# Mutating a nanobody against bacterial tRNA-specific adenosine deaminase

The target is a bacterial tRNA-specific adenosine deaminase: MDDMYWMEQALEQARRAQAVGEVPVGAVLVADSRVIGTGRNAPVSTRDPTAHAEIGALRSAADARGNYRLPGTVLYVTVEPCTMCVGAIVHARVARVVFGAAEPKAGASDLFADARYNHRVAVTGGVLAEECGALLSAFFRSRRGSV

The starting binder is a nanobody, numbered sequentially like the target: QVQLVESGGGLVQAGGSLRLSCAASGNISSNYEMGWYRQTPGSQRELVATILMGPYNKAGNTNYVDSVKGRFTISGDNAKNTVYLQMSSLKPEDTAVYYCNLMIFYYYSAGYDDYWGQGTQVTVSS

In silico complex, binder last:
Amino acid sequence: MDDMYWMEQALEQARRAQAVGEVPVGAVLVADSRVIGTGRNAPVSTRDPTAHAEIGALRSAADARGNYRLPGTVLYVTVEPCTMCVGAIVHARVARVVFGAAEPKAGASDLFADARYNHRVAVTGGVLAEECGALLSAFFRSRRGSV
Amino acid sequence: QVQLVESGGGLVQAGGSLRLSCAASGNISSNYEMGWYRQTPGSQRELVATILMGPYNKAGNTNYVDSVKGRFTISGDNAKNTVYLQMSSLKPEDTAVYYCNLMIFYYYSAGYDDYWGQGTQVTVSS
């Protein structure tokens, strides 16, 4: 299975967020050629400022494994992680993060290289970026309403 | 601030063609959507066509209202921050003021900035 295959799984989670009125971001955590955790953006509906797709996927996988450390895993997320999620990904000891659409304002994928972190995460961006971005654009256009 | 400059409107006979262009100036450091909306007197603006700009503009991520599918084509030039609307097989019902739109969206704030041109008149005579 290639990166596009797993990003499609993350996109399905993003569509689930969209279906309930959340900004459509989705994530899956992969190990041993299978999804071990899923997450979707849910900060509005849960009233939780930390309820990003990445956090959901990490929590899901950590709960299933009984451990907050998730070495040897790859996180697929439809949008470039923010500073909060970079920190969480590093603390979970994720081996690699793959993201779809860039987030030019709040995206922080360059922070994975910060010397303060004692764990290195491999980073790949742009996987299905157009599809991931189109979903975001459609969501914001729909919330604008009639003009 | 972003400024939009539209051009290409005018009077054309039914069955004819026009090409609209819209150039965005200013600092655009985000990915964004551009498009065209049209308005007749007494109505709200309706979407005509949109296209993703920036890193999204590789696979023709476009949307069209049903009434223009097959007749209108939207395209973009990322290097010039410019969008084009090629209008063919024009009908009298296409008569409207056409507005260029640029939308910048922000994932984490769940918000957007919205910019509009001043509009260009397209008139299709029978």
């Amino acid at each position: 299975m290639d990166d596009m295959y797993w990003m499609e799984q993350a996109l399905e989670q993003a569509r689930r967020a969209q279906a309930v009125g959340e900004v459509p971001v989705g994530a899956v955590l992969v190990a041993d050629s299978r999804v071990i955790g899923t997450g979707r953006n849910a900060p509005v509906s849960t009233r939780d400022p930390t309820a990003h797709a990445e956090i959901g996927a990490l929590r899901s996988a950590a709960d299933a494994r009984g451990n907050y450390r998730l070495p040897g895993t790859v996180l697929y997320v439809t949008v470039e992680p923010c500073t909060m999620c970079v920190g969480a990904i590093v603390h979970a000891r994720v081996a690699r993060v793959v993201f779809g659409a860039a987030e030019p304002k709040a995206g922080a994928s360059d922070l994975f290289a910060d010397a303060r972190y004692n764990h290195r995460v491999a980073v790949t961006g742009g996987v299905l970026a157009e599809e991931c971005g189109a979903l975001l654009s459609a969501f914001f256009r729909s919330r604008r309403g009639s003009v | 601030q972003v400024q939009l400059v539209e051009s290409g409107g005018g009077l054309v006979q039914a069955g004819g063609s026009l090409r609209l262009s819209c150039a965005a100036s200013g600092n655009i450091s985000s990915n964004y959507e551009m498009g065209w909306y049209r308005q007749t007197p007494g109505s709200q603006r309706e979407l005509v066509a949109t296209i993703l700009m920036g890193p999204y503009n590789k696979a023709g991520n476009t949307n069209y209202v049903d009434s223009v599918k097959g007749r209108f084509t939207i395209s973009g030039d990322n290097a010039k921050n410019t969008v084009y609307l090629q209008m063919s097989s024009l009908k009298p019902e296409d008569t409207a003021v056409y507005y260029c739109n640029l939308m910048i969206f922000y994932y984490y704030s769940a918000g957007y900035d919205d910019y509009w041109g001043q509009g260009t008149q397209v008139t299709v005579s029978s």

All structures and binding effects here are computed, not measured.

## 1. What does Y56R/N101Q do to binding?

Predicted binding suffers badly. In the parent, currently the starting design, CDR2's Y56 rests against target A129, and CDR3's N101 hydrogen-bonds to target R144. The mutations trade an aromatic ring for a charge and lengthen an amide. The variant has no reliable placement on the target, and either change could be responsible.

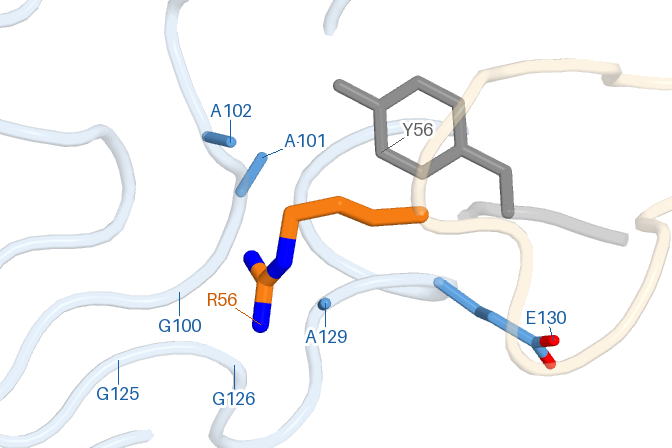
Y56R overlaid on the parent's pose near target A129 and E130, with the old side chain gray, the new one orange and target residues blue. Here and below, any dashes link polar atoms that lie close in one sampled model; some don't hold up in repeat predictions, and the text doesn't count them.

## 2. Does T50D/Y108F affect how the nanobody binds?

It seems to: modelled binding weakens sharply. CDR2's T50 only grazes target R141, but CDR3's Y108 sits against target H52, C82, E103 and A106 and hydrogen-bonds to the backbone of E80 and C82. Phenylalanine lacks tyrosine's hydroxyl, which may matter in this polar pocket. No convincing complex emerges, however, and the new aspartate could also be to blame.

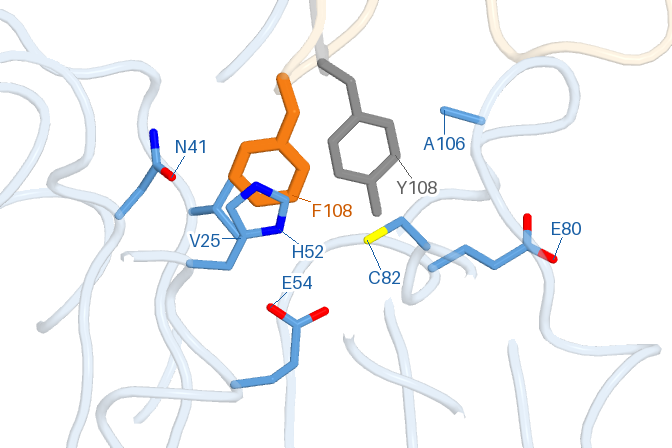
Y108F among target H52, E54, E80 and C82.

## 3. Is Y107N/D114Q a stronger binder, a weaker one, or no different?

It is predicted to be much weaker. In the parent's CDR3, Y107 lies against target V23, V25, V79 and E103, while D114 forms a salt bridge with target R144. Shrinking the ring and removing the charge plausibly undermines two anchors at once, though the variant's pose is too uncertain to tell.

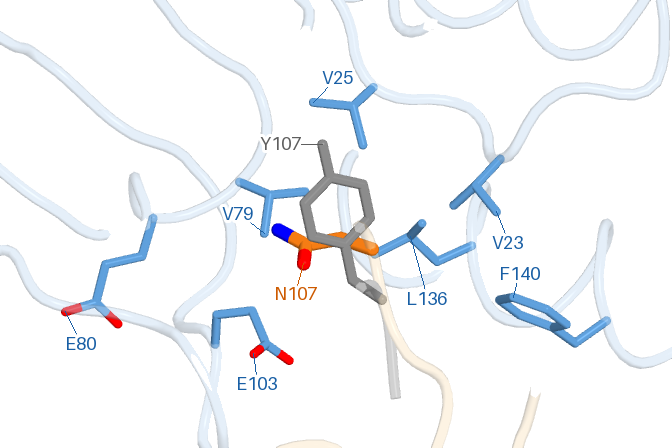
Y107N beside target V23, V25, V79 and E103.

## 4. How does Y106E/D114E change binding?

It severely erodes computed binding, leaving no dependable pose. The parent's Y106 leans on target K105. Glutamate might pair with that lysine, but it gives up the ring's broad surface. D114E keeps the charge that pairs with target R144 while extending its reach, so suitable charges alone appear insufficient.

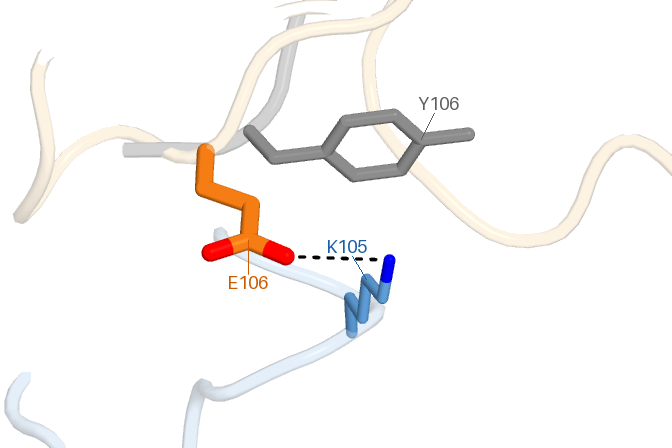
Y106E next to target K105.

## 5. Is binding lost or gained with Y108R/G111S?

The prediction is a gain, and this variant becomes the parent. Like the tyrosine, R108 hydrogen-bonds to the backbone of target E80. It gives up the C82 contacts but adds a salt bridge to target E54 and hydrogen bonds to H52 and the V79 backbone. A long, positive hydrogen-bond donor seems well suited to this acidic pocket.

Nearby, binder Y107 picks up target L136 and F140, while a few contacts elsewhere fade. S111, like the glycine, only brushes target F140. The contacts point toward arginine, but neither mutation is tested alone.

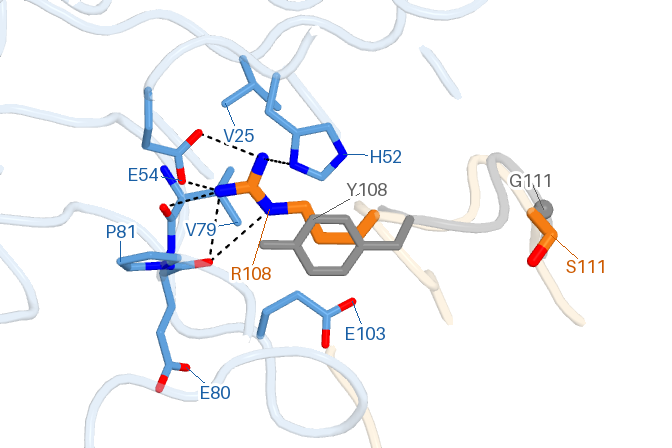
Y108R/G111S with target H52, E54, V79 and E80.

## 6. What effect does Y107H have on binding?

Binding is predicted to suffer. Histidine keeps the contacts with target V79, E103 and L136, and even adds a hydrogen bond to E103. It loses target F140, though, and binder M103 slips away from target R144. This largely hydrophobic site probably values the bigger ring more than an extra polar bond.

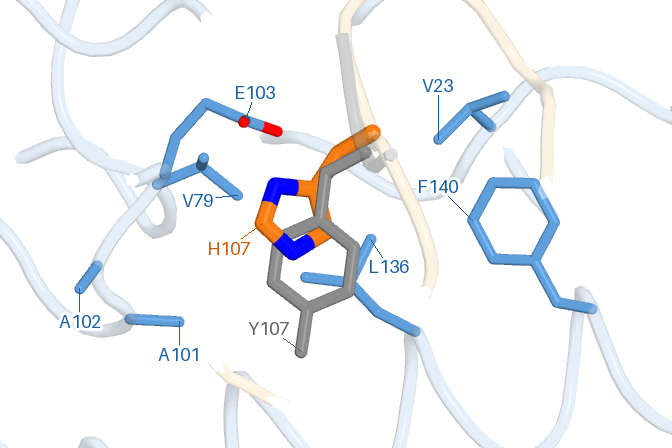
Y107H among target V79, E103, L136 and F140.

## 7. Does P55Y make a difference to binding?

Apparently so: computed binding weakens. Neither proline nor tyrosine at this CDR2 position touches the target consistently, and the only contact change is binder L52 regaining target A134. The contacts do not explain the decline.

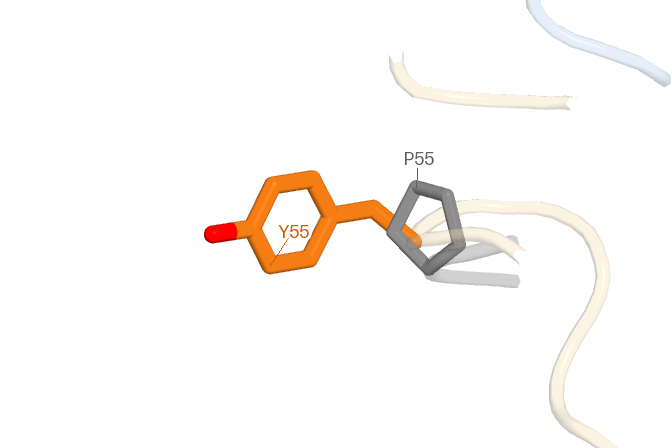
P55Y, with no target residue close enough to draw.

## 8. Where does M103Q/S111A fall: stronger, weaker or unchanged?

It is far weaker in the prediction, with no trustworthy pose. CDR3's M103 lies against F140, R141 and R144 on a target helix, while S111 hardly reaches F140. Glutamine is about as long as methionine but polar, so poorer hydrophobic packing is a plausible cause, although the alanine cannot be cleared.

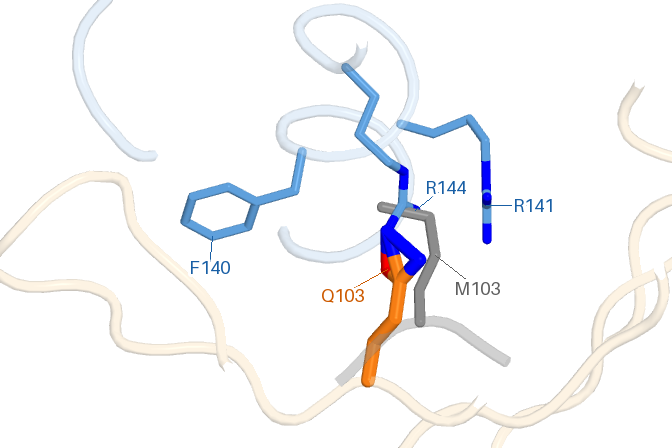
M103Q facing target F140, R141 and R144.

## 9. What happens to binding with N31R/A59M?

Modelled binding erodes steeply. CDR1's N31 hydrogen-bonds to the backbone of target A102 and touches P104, while CDR2's A59 skims target E130. Both replacements are bulkier and may not fit, but the variant finds no settled position in which to check.

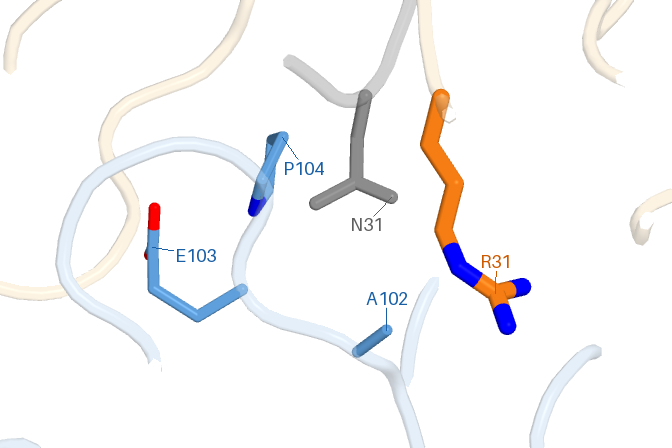
N31R beside target A102, E103 and P104.

## 10. Does G54L/P55Y cost binding or add to it?

It adds to predicted binding, and both mutations carry forward into a new parent. Neither CDR2 position had a lasting contact before. Now L54 rests on target A129 and E130, Y55 reaches target P104, and binder R108 gains a backbone hydrogen bond with target E103.

Since P55Y alone fared worse on the same parent, leucine makes the difference. It may both supply hydrophobic surface and reshape the loop so that the tyrosine finds a partner.

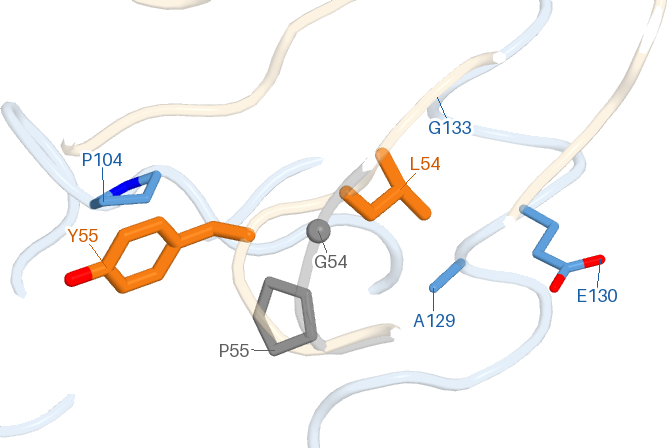
G54L/P55Y with target P104, A129, E130 and G133.

## 11. How does binding respond to R108D/S111W?

It suffers heavily in the computation, and no credible complex forms. Aspartate puts a short, negative side chain where R108 paired with target E54 and bonded to H52 and the backbone of V79 and E80. Repulsion is a likely explanation, though the bulky tryptophan near target F140 could contribute.

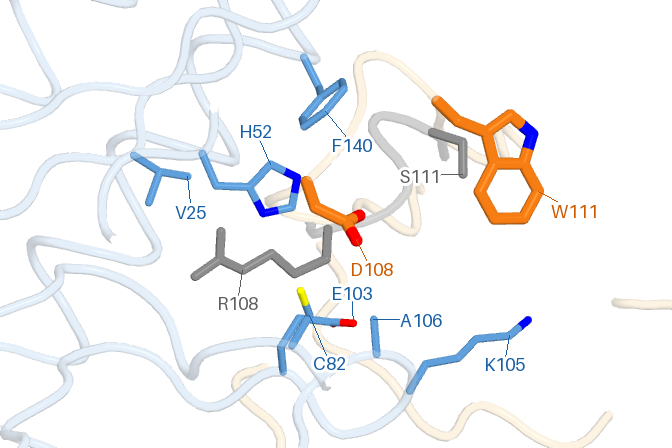
R108D/S111W with target H52, E103, K105 and F140.

## 12. Does N101K/Y106R alter binding?

It seems to, with a large predicted loss. The parent's N101 hydrogen-bonds to target R144 and its Y106 rests on target K105, so each mutation brings positive charge toward positive charge. Repulsion and the missing ring are both reasonable suspects, but the pose is unresolved.

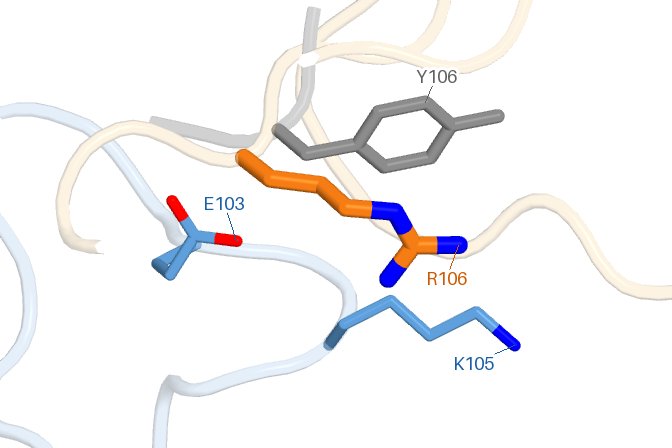
Y106R near target E103 and K105.

## 13. Does S109L make a stronger, weaker or equal binder?

It makes a stronger one in the prediction, and becomes the parent. CDR3's S109 had no consistent partner, whereas leucine settles against target K105 and A106, probably using the lysine's hydrocarbon stem as a packing surface.

Binder R108 gives up its contact with target A106 and its backbone bond with E103. Meanwhile, binder Y107 reaches target G133, and framework Q44 hydrogen-bonds to target S146.

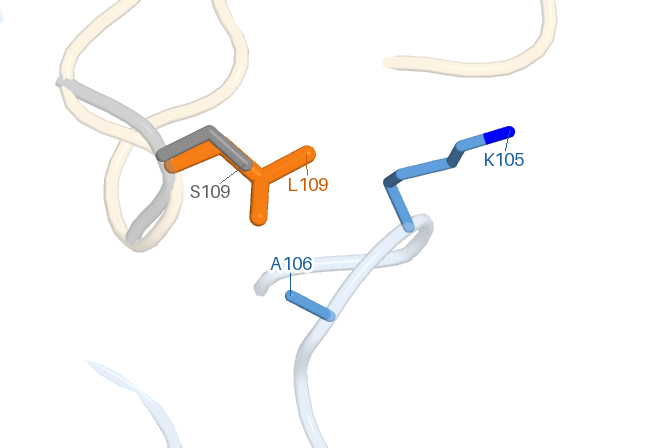
S109L alongside target K105 and A106.

## 14. In what way does Y55W/Y106D change binding?

It greatly erodes expected binding. W55 keeps the tyrosine's contact with target P104. D106, however, loses the packing on target K105 and sits close to the like charge of target E103. Neighboring binder residues loosen too: Y107 leaves target G133, and L109 leaves target A106.

All three charged replacements for Y106 appear in much poorer variants. That suggests the ring matters, although each comes with a second mutation.

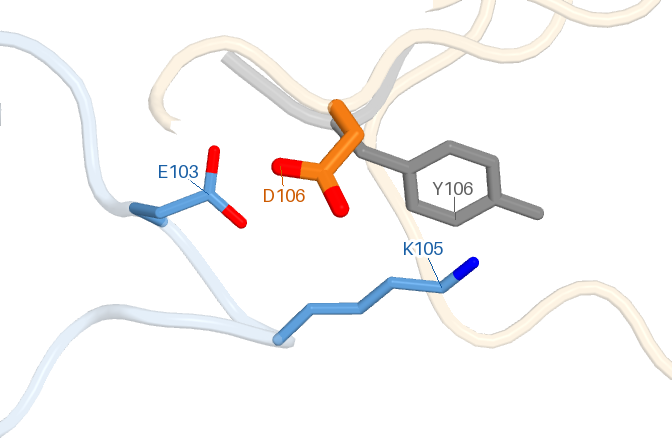
Y106D near target E103 and K105.

## 15. Is binding lost, kept or gained with S29N/S111E?

Predicted binding is about the same, so the parent stays. CDR1's position 29 only grazes target P104 before and after, as does position 111 with target F140. Both seem peripheral enough to tolerate these polar swaps. A new hydrogen bond from binder Y107 to target S137 brings no clear benefit.

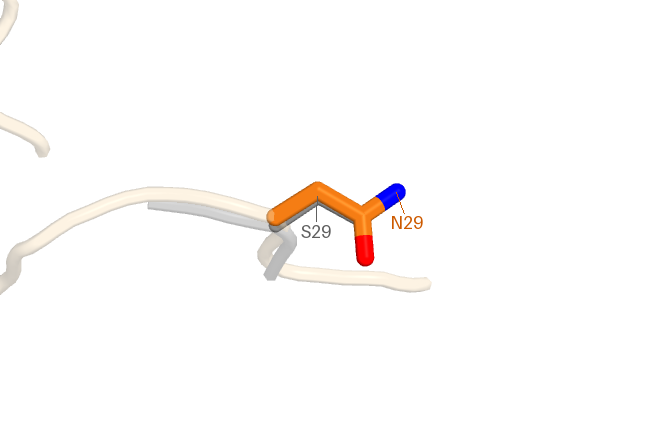
S29N, with no target residue within drawing range.

## 16. What is the effect of E33P/L109I on binding?

Computed binding suffers greatly, and the nanobody has no well-defined placement. Proline removes the salt bridge from CDR1's E33 to target R141 and constrains the backbone. Isoleucine stays hydrophobic but branches earlier than leucine, which may alter its fit against target K105 and A106. The two effects cannot be separated.

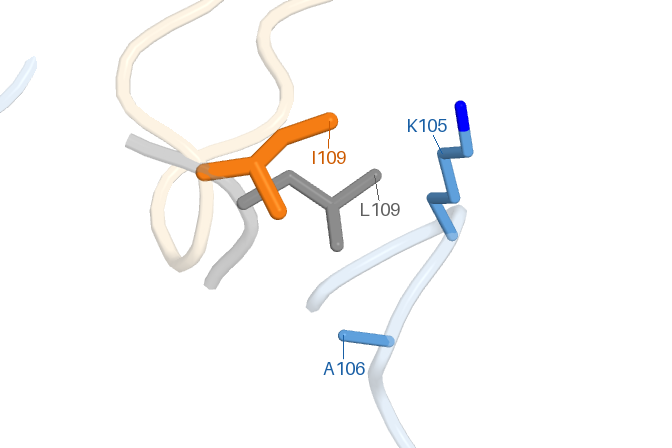
L109I beside target K105 and A106.

## 17. Does N101E/S111Y influence binding?

It appears to: modelled binding weakens. E101 turns the hydrogen bond with target R144 into a salt bridge, while Y111 still only brushes target F140. Binder L52 and Y107 gain contacts with target S137, but framework Y37 and R45 lose target V147, and Q44 loses target S146. Releasing the target's tail may outweigh the new charge pair.

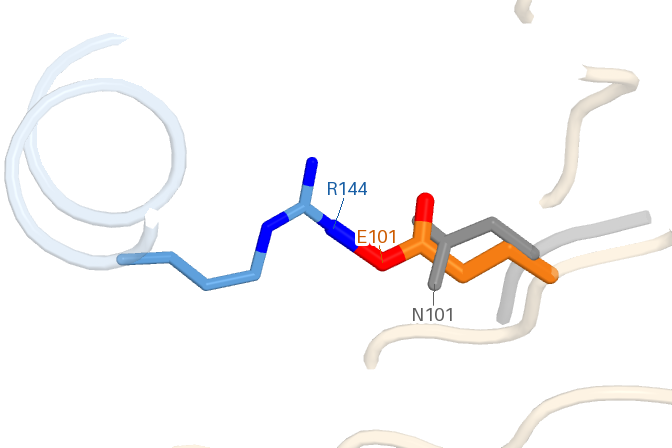
N101E next to target R144.

## What this target wants from a binder

The best design comes from trial 13 and carries G54L/P55Y/Y108R/S109L/G111S. It is predicted to bind far better than the start, with a confidently modelled interface.

Its sequence is: QVQLVESGGGLVQAGGSLRLSCAASGNISSNYEMGWYRQTPGSQRELVATILMLYYNKAGNTNYVDSVKGRFTISGDNAKNTVYLQMSSLKPEDTAVYYCNLMIFYYRLASYDDYWGQGTQVTVSS

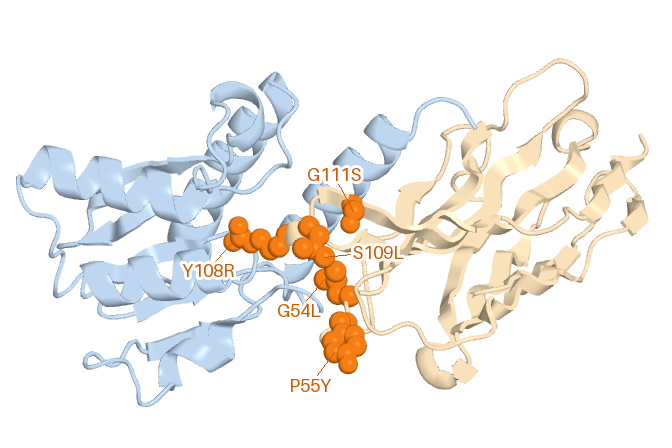
The final complex, with the target pale blue, the binder pale orange and side chains that differ from the start as orange spheres.

The predictions favor a CDR3 with arginine at 108, reaching target E54, H52 and nearby backbone, surrounded by side chains that pack well. These are tyrosine at 107 against target V79, L136 and F140, tyrosine at 106 and leucine at 109 against target K105, and methionine at 103 against target F140. In CDR2, they favor L54 on target A129 and E130, with Y55 helpful only in its company, if at all.

Around the target's arginines, the favored binder keeps acidic E33 for R141, and acidic D114 and neutral N101 for R144. Its framework Y37, Q44, R45 and W116 hold the target's tail.

The predictions argue against smaller polar residues at 107, charges at 106, an acid at 108, and trading packing for one extra polar bond. Much of that evidence comes from paired mutations, so the support for individual positions is firmest at binder Y107 and L109.